# Recognition of a 4VR domain protein by a nanobody

The starting design was a nanobody (VHH) of 123 residues, seated against two loops and a strand of its target, a 4-vinyl reductase (4VR) domain-containing protein from Gammaproteobacteria.

Target sequence: MPKKASDIFNETNYVFGSKGDFKDAFPEIQEMSINVTELESLIWMKEQAAHYLTVDYPGGEYIDCTNPSCDGGGFSMGNILRGAVNGKEEEIEKSITCQGAETSGRRCMHAFKVNGSIKYRA

Starting nanobody: QVQLQESGGGLVQAGGSLRLTCALSERTDRIYSMGWFRQPPGKEREFVASLYWDYGDTHYTDSVKGRFTISRDNAENTLYLQMNSLKTEDTAVYYCAAAILYETSGNEIELYWGQGTQVTVSS

This is the structural model for those sequences.
């Protein structure tokens, strides 16, 4: 099985690039409610997986794709959260392509819809 | 900025044919995929067909397989839907959609929609 983004890029004992937990990496975030839907294609819209992220269950830096032929597959959820914090964005609505490539050399056509809200500490 | 313009809809008898066209307002090398959706009266918008722009792969919803053909003209950034053997259940507003890649954290993509073209199939 090809390796996924989390297998390649995550560091042991770090959470979102921090040696603590999620709140150490993102002290600005009081609450969040984020849905991540993996689609086989943004147009075809065939759902492959879904994730629900909260401050108590934030996952890791990367969310992997489910394409069994994709090497390095996934995307950085951490980058989306860092961008949102930097812009103080309370609503997230983004679509992201998988960063990996199929073993054939073709681009992985899986995409992720990221939708949700963030409440920041005062 | 990017606008999609559908054309080719109309009224047709069951068993007939229509060809829908979707043109982009701007040339772009960043088309990821394009496709067709439809919204039947009183129902939600549903997927009809898609095409991966660089690779040519096509996908169809089951109810249109063998009757509809999606195709493209890469030089003109134009998408087509050839609809043959039309049935009354194909009556809908047909929408073109394009997924166009933007440069952000490397992989951000956006979906653009046309305004729709009405297809009415009478028995």

Residues are numbered sequentially along each chain, without an antibody numbering scheme. Nanobody residues F37, F47, S50, H59, A99 and L111 gathered around the target's hydrophobic I43, W44 and M45. In CDR2, D54 and D57 formed salt bridges with target R107 and R106, respectively. In CDR3, N107 and I109 paired backbone to backbone with target T97 and S95, while E108 formed a salt bridge with target K94.

Nothing here was measured: the structures were computed, and each effect on binding reflects a model's assessment of the interface. Each variant was compared with the parent sequence, meaning the best design up to that point.

## 1. D57P

The CDR2 replacement D57P greatly reduced predicted binding. Aspartate had formed a salt bridge with target R106, and the proline variant could not be placed reliably on the target. Either the lost charge or proline's restricted backbone may have been responsible.

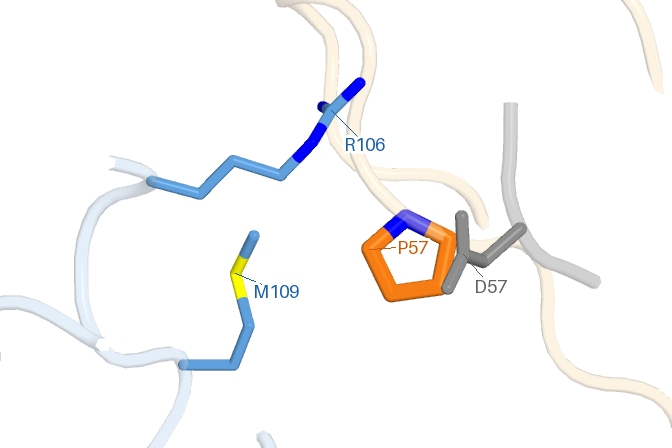
D57P is shown with target R106 and M109, with the old side chain gray, the new one orange and target residues blue. These views use one predicted model apiece and draw its polar contacts as dashes; a bond that most other predictions lack is treated as absent in the text.

## 2. L101Q and N107L

Together, L101Q and N107L in CDR3 reduced predicted binding. Position 101 remained at the fringe of the interface. L107 kept the backbone pairing with target T97 and lay against target Q99, but lost packing and a hydrogen bond at T97. Leucine's lack of a polar group may explain this, although neither replacement was tested alone.

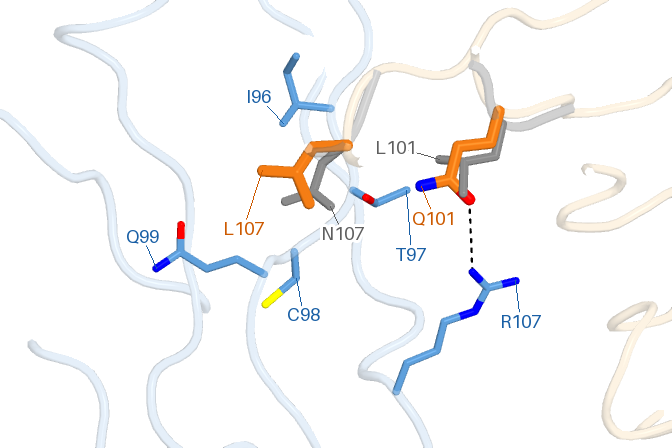
N107L and L101Q are shown with target T97, Q99 and R107.

## 3. Y55G

Predicted binding fell sharply with Y55G in CDR2. The tyrosine had rested on target R106, R107 and M109 and hydrogen-bonded to the R107 backbone, whereas glycine made no lasting contact. Binder Y32 also left target M109, and binder A99 left target I43, suggesting a wider loosening.

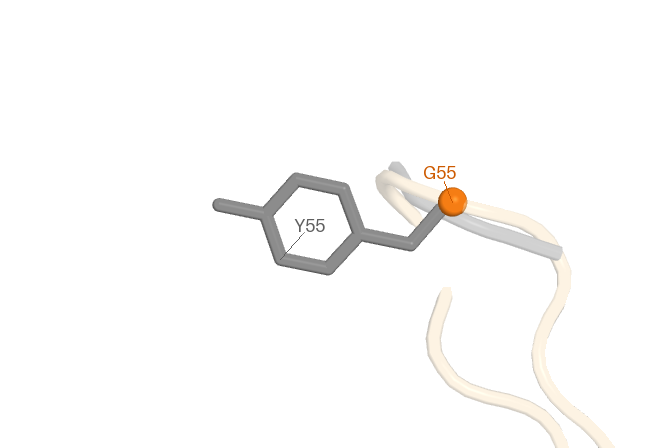
Y55G is shown with the old binder laid onto the new pose.

## 4. S33D and Y55G

Combining S33D in CDR1 with Y55G improved predicted binding, and this variant became the parent sequence. Serine had only grazed target S41 and I43. Aspartate packed against both, and hydrogen-bonded to S41 and the backbone of target L42 and I43. G55 merely brushed target R106, but binder Y52 gained hydrogen bonds to the backbone of target R107 and C108.

Since Y55G alone had been harmful, the turnaround was attributable to S33D, probably because a carboxylate readily accepts hydrogen bonds from a loop's hydroxyl and amide groups.

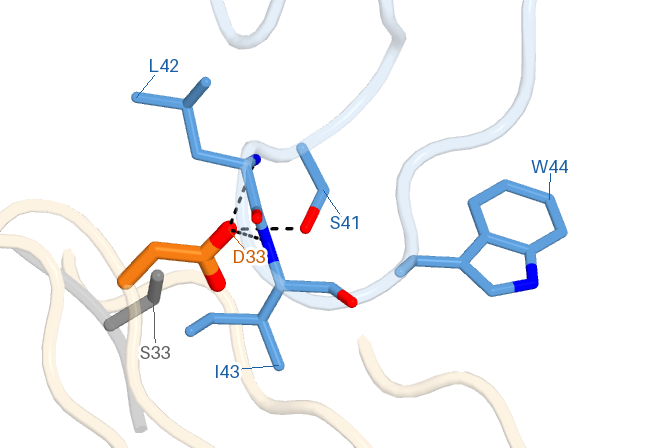
S33D is shown beside target S41, L42, I43 and W44.

## 5. S50F and N107D

With S50F in CDR2 and N107D in CDR3, predicted binding was greatly reduced. Phenylalanine kept serine's contacts with target I43 and W44 and added S41, but binder D33 lost its hydrogen bonds to that loop's backbone, perhaps through crowding. D107 retained backbone pairing with target T97 but, lacking asparagine's amide donor, lost bonds to the backbone of target T97 and C98. Either change could have mattered.

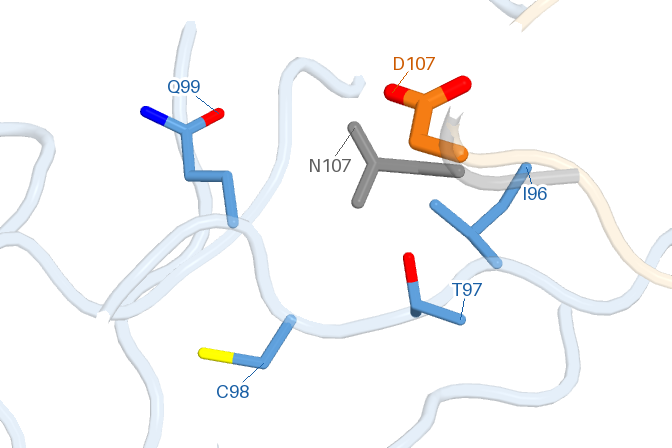
N107D is shown along target I96, T97, C98 and Q99.

## 6. Y32L

Y32L in CDR1 improved predicted binding and was carried forward. Tyrosine had touched target L42, T97, R107, M109 and A111 and hydrogen-bonded to the neighbouring backbone, while leucine packed only against target R107. Binder D33 traded its bonds to the target backbone for packing on target M109, binder Y52 exchanged a hydrogen bond to target R107 for one to E40, and binder A99 regained target I43. The smaller residue may have let its neighbours settle, but the contacts alone did not explain the gain.

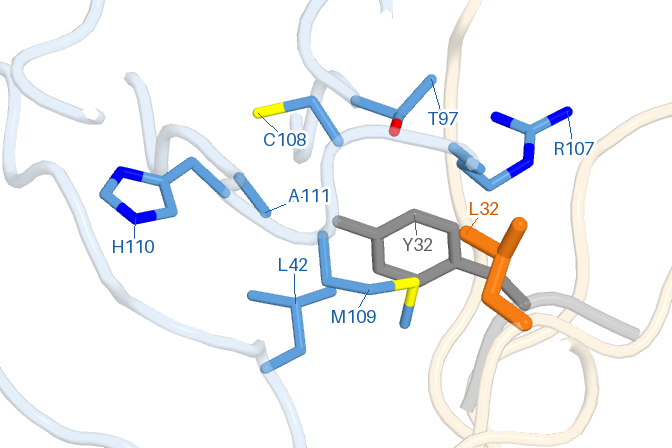
Y32L is shown among target L42, T97, R107, M109 and A111.

## 7. S50A and L101S

A large reduction in predicted binding followed S50A in CDR2 and L101S in CDR3. Alanine still met target I43 and added W44. S101 gave up leucine's packing against target T97, and binder A99 lost target I43. Lost nonpolar contact was a plausible cause, though the two replacements were not separated.

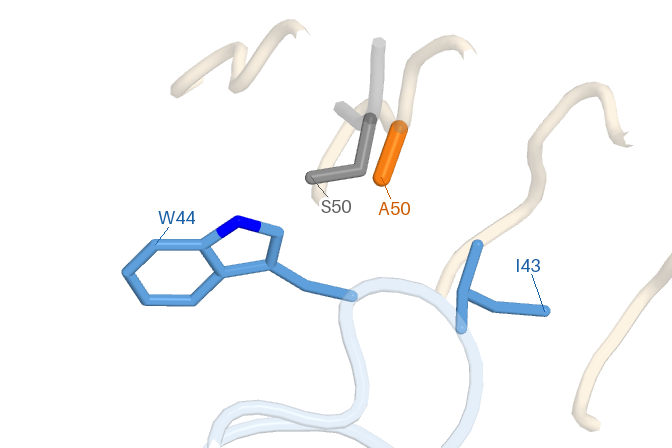
S50A is shown beside target I43 and W44.

## 8. A99V and L111Q

The CDR3 pair A99V and L111Q strongly reduced predicted binding. Valine reached target L42 as well as I43, while position 111 remained in marginal contact. Binder D33 lost target M109, and binder Y52 its hydrogen bond to target E40. The branched valine may have shifted the fit, but its effect was not isolated.

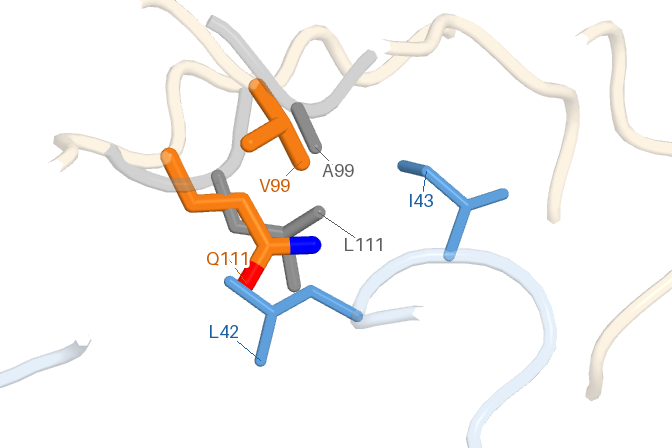
A99V and L111Q are shown with target L42 and I43.

## 9. A99V and I109G

Predicted binding was reduced when A99V was paired with I109G in CDR3. Valine again added contact with target L42. Isoleucine had covered target L42, S95, I96 and T97, and glycine lost both this packing and the backbone pairing with S95. The side chain probably helped hold CDR3 against the strand.

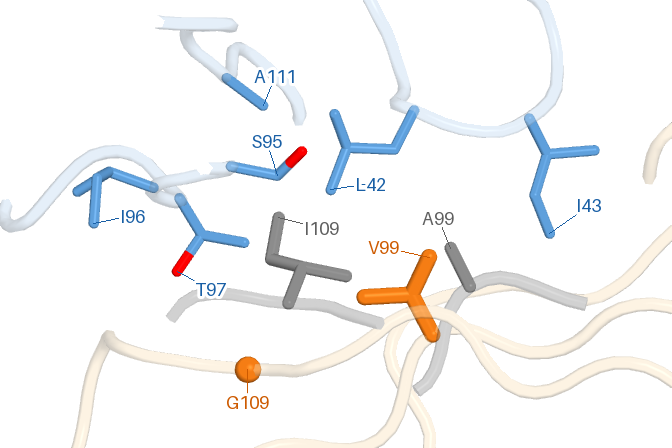
I109G and A99V are shown with target L42, I43, S95, I96 and T97.

## 10. L32Y and N107Q

The reversion L32Y, made with N107Q, reduced predicted binding. Tyrosine recovered much of its broad footprint, including target T97, M109 and A111, while binder A99 lost target I43. Glutamine kept hydrogen bonds to target T97 but no longer packed against it. The result agreed with the earlier preference for leucine at position 32, although the longer amide may have contributed.

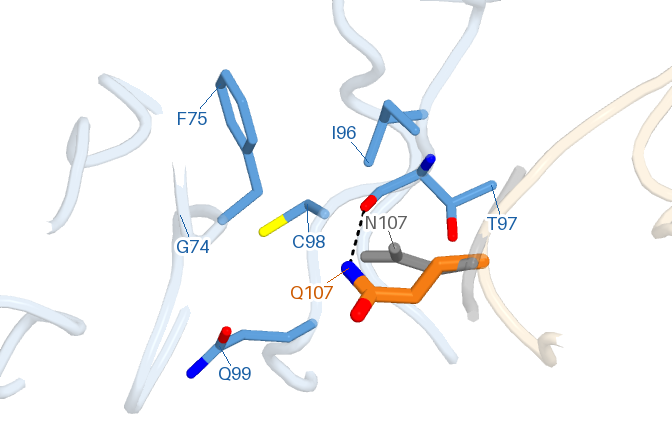
N107Q is shown near target I96, T97, C98 and Q99.

## 11. H59R

On its own, H59R in CDR2 reduced predicted binding. Arginine preserved histidine's packing against target W44 and added a salt bridge to target E40. However, binder Y52 lost its hydrogen bond to that glutamate, and binder N107 lost target I96. The new ion pair apparently did not repay what it displaced.

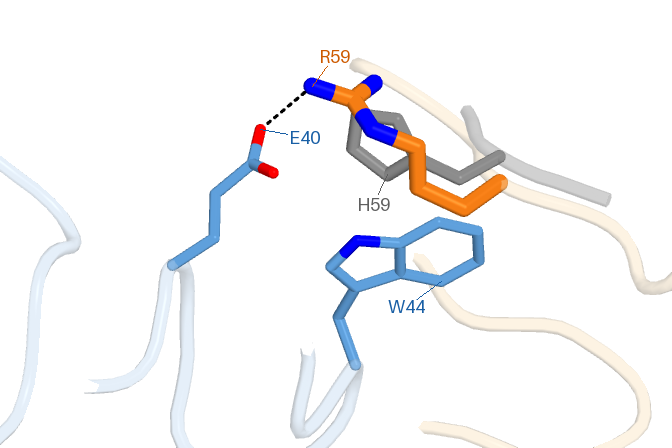
H59R is shown with target E40 and W44.

## 12. A99I and I109F

Introducing A99I and I109F into CDR3 reduced predicted binding greatly. I99 contacted target L42 instead of I43, while F109 kept isoleucine's contacts and added target A111. Binder D33 gained a salt bridge to target R107 but lost its hydrogen bond to target S41, and binder Y52 lost target E40. The combined bulk may have pushed these polar pairs apart.

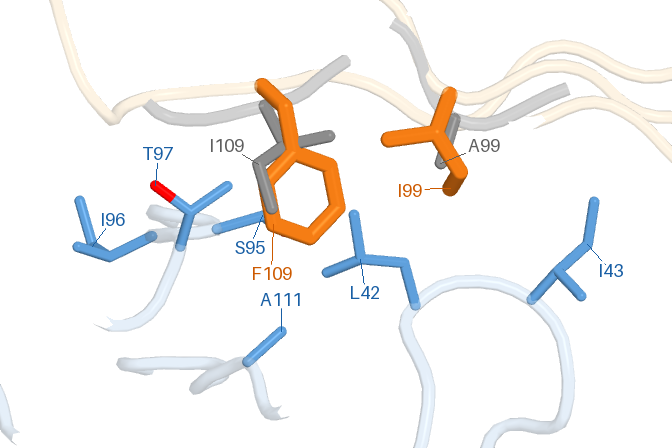
I109F and A99I are shown with target L42, I43, I96 and A111.

## 13. D33G and I109F

The variant carrying D33G and I109F had far lower predicted binding. Glycine gave up aspartate's hydrogen bond to target S41 and its packing on target I43 and M109. Phenylalanine again reached target A111, and binder Y52 again lost target E40. Removing the carboxylate was probably costly, but I109F may have shared the responsibility.

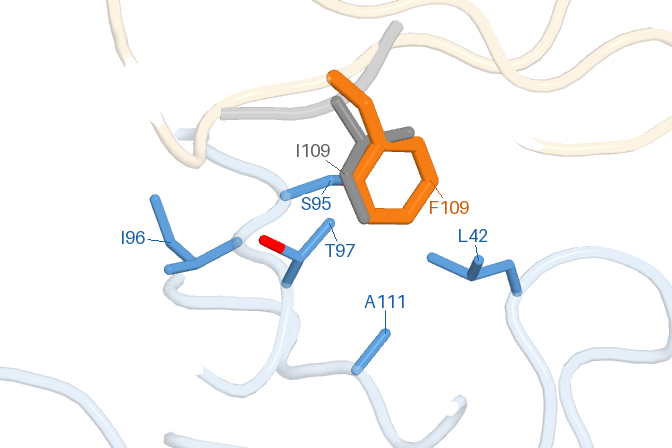
I109F is shown with target L42, S95, I96, T97 and A111.

## 14. D33E

The CDR1 replacement D33E sharply reduced predicted binding. Glutamate still hydrogen-bonded to target S41 and touched I43, but no longer met target M109. Binder Y52 lost target E40, and binder I109 lost target I96. With the charge conserved, the result suggested a site sensitive to side-chain length.

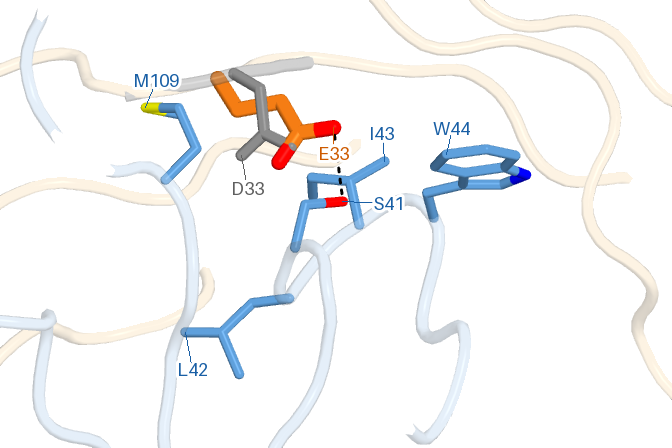
D33E is shown with target S41, I43 and M109.

## 15. Y102D and L111Q

Predicted binding was improved by Y102D and L111Q in CDR3, and both entered the parent sequence. Glutamine packed against target I43, which leucine had only grazed, while binder N107 lost its packing on target T97. Neither residue at position 102 held a contact with the target, so any effect there was probably indirect. L111Q had also appeared in the unfavorable variant 8, and neither replacement could be credited alone.

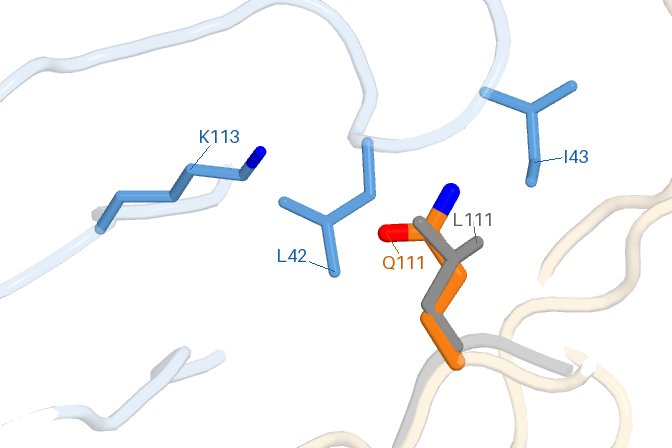
L111Q is shown near target L42, I43 and K113.

## 16. S50M and A97L

S50M in CDR2 and A97L in CDR3 together reduced predicted binding by a wide margin. Methionine contacted target I43 as serine had, and leucine packed against it where alanine had scarcely reached. Binder F37, Y52 and A99 lost target M45, E40 and L42, respectively, suggesting that the space around the loop had been overfilled.

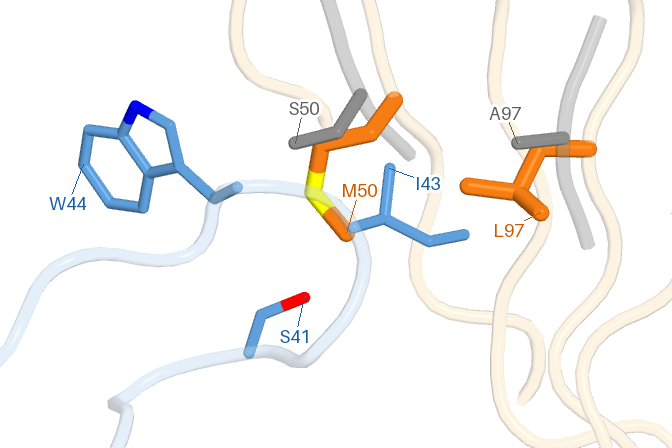
S50M and A97L are shown with target S41, I43 and W44.

## What the target favors

Variant 15 was the best design overall. It carried Y32L, S33D, Y55G, Y102D and L111Q, with a confidently modelled interface and predicted binding greatly improved over the start.

Final nanobody: QVQLQESGGGLVQAGGSLRLTCALSERTDRILDMGWFRQPPGKEREFVASLYWDGGDTHYTDSVKGRFTISRDNAENTLYLQMNSLKTEDTAVYYCAAAILDETSGNEIEQYWGQGTQVTVSS

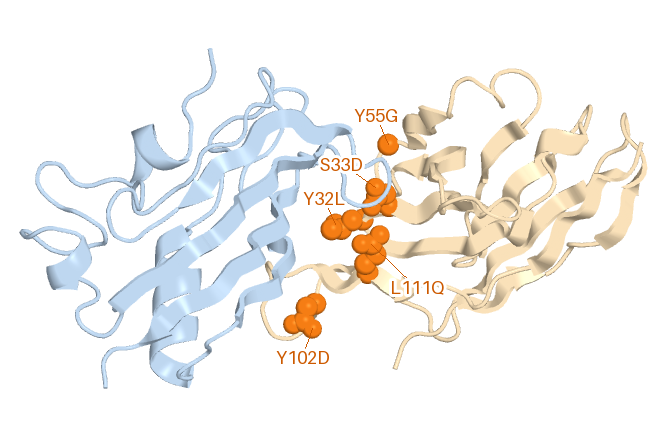
The final complex is shown with the target pale blue, the binder pale orange and side chains that differ from the start as orange spheres.

The predictions favor a binder that surrounds the target's S41 to M45 loop without crowding it. Binder F37, F47 and H59 supply rings for packing, small S50 and A99 appear to leave room for target I43, and Q111 rests against it. Aspartate is preferred at binder position 33, facing target S41, with leucine rather than tyrosine at position 32. Along the target strand, the favored binder keeps N107 and I109 for backbone pairing, with isoleucine adding hydrophobic cover. Its acidic D57 and E108 meet target R106 and K94.

The predictions argue against proline at binder position 57, glutamate at 33, arginine at 59, and glycine at 55 without D33. Every variant that enlarged position 50 or 99 also fared worse, though always with a second replacement. Added contacts were a poor guide to predicted binding, especially when they came at the cost of the hydrogen bond between binder Y52 and target E40.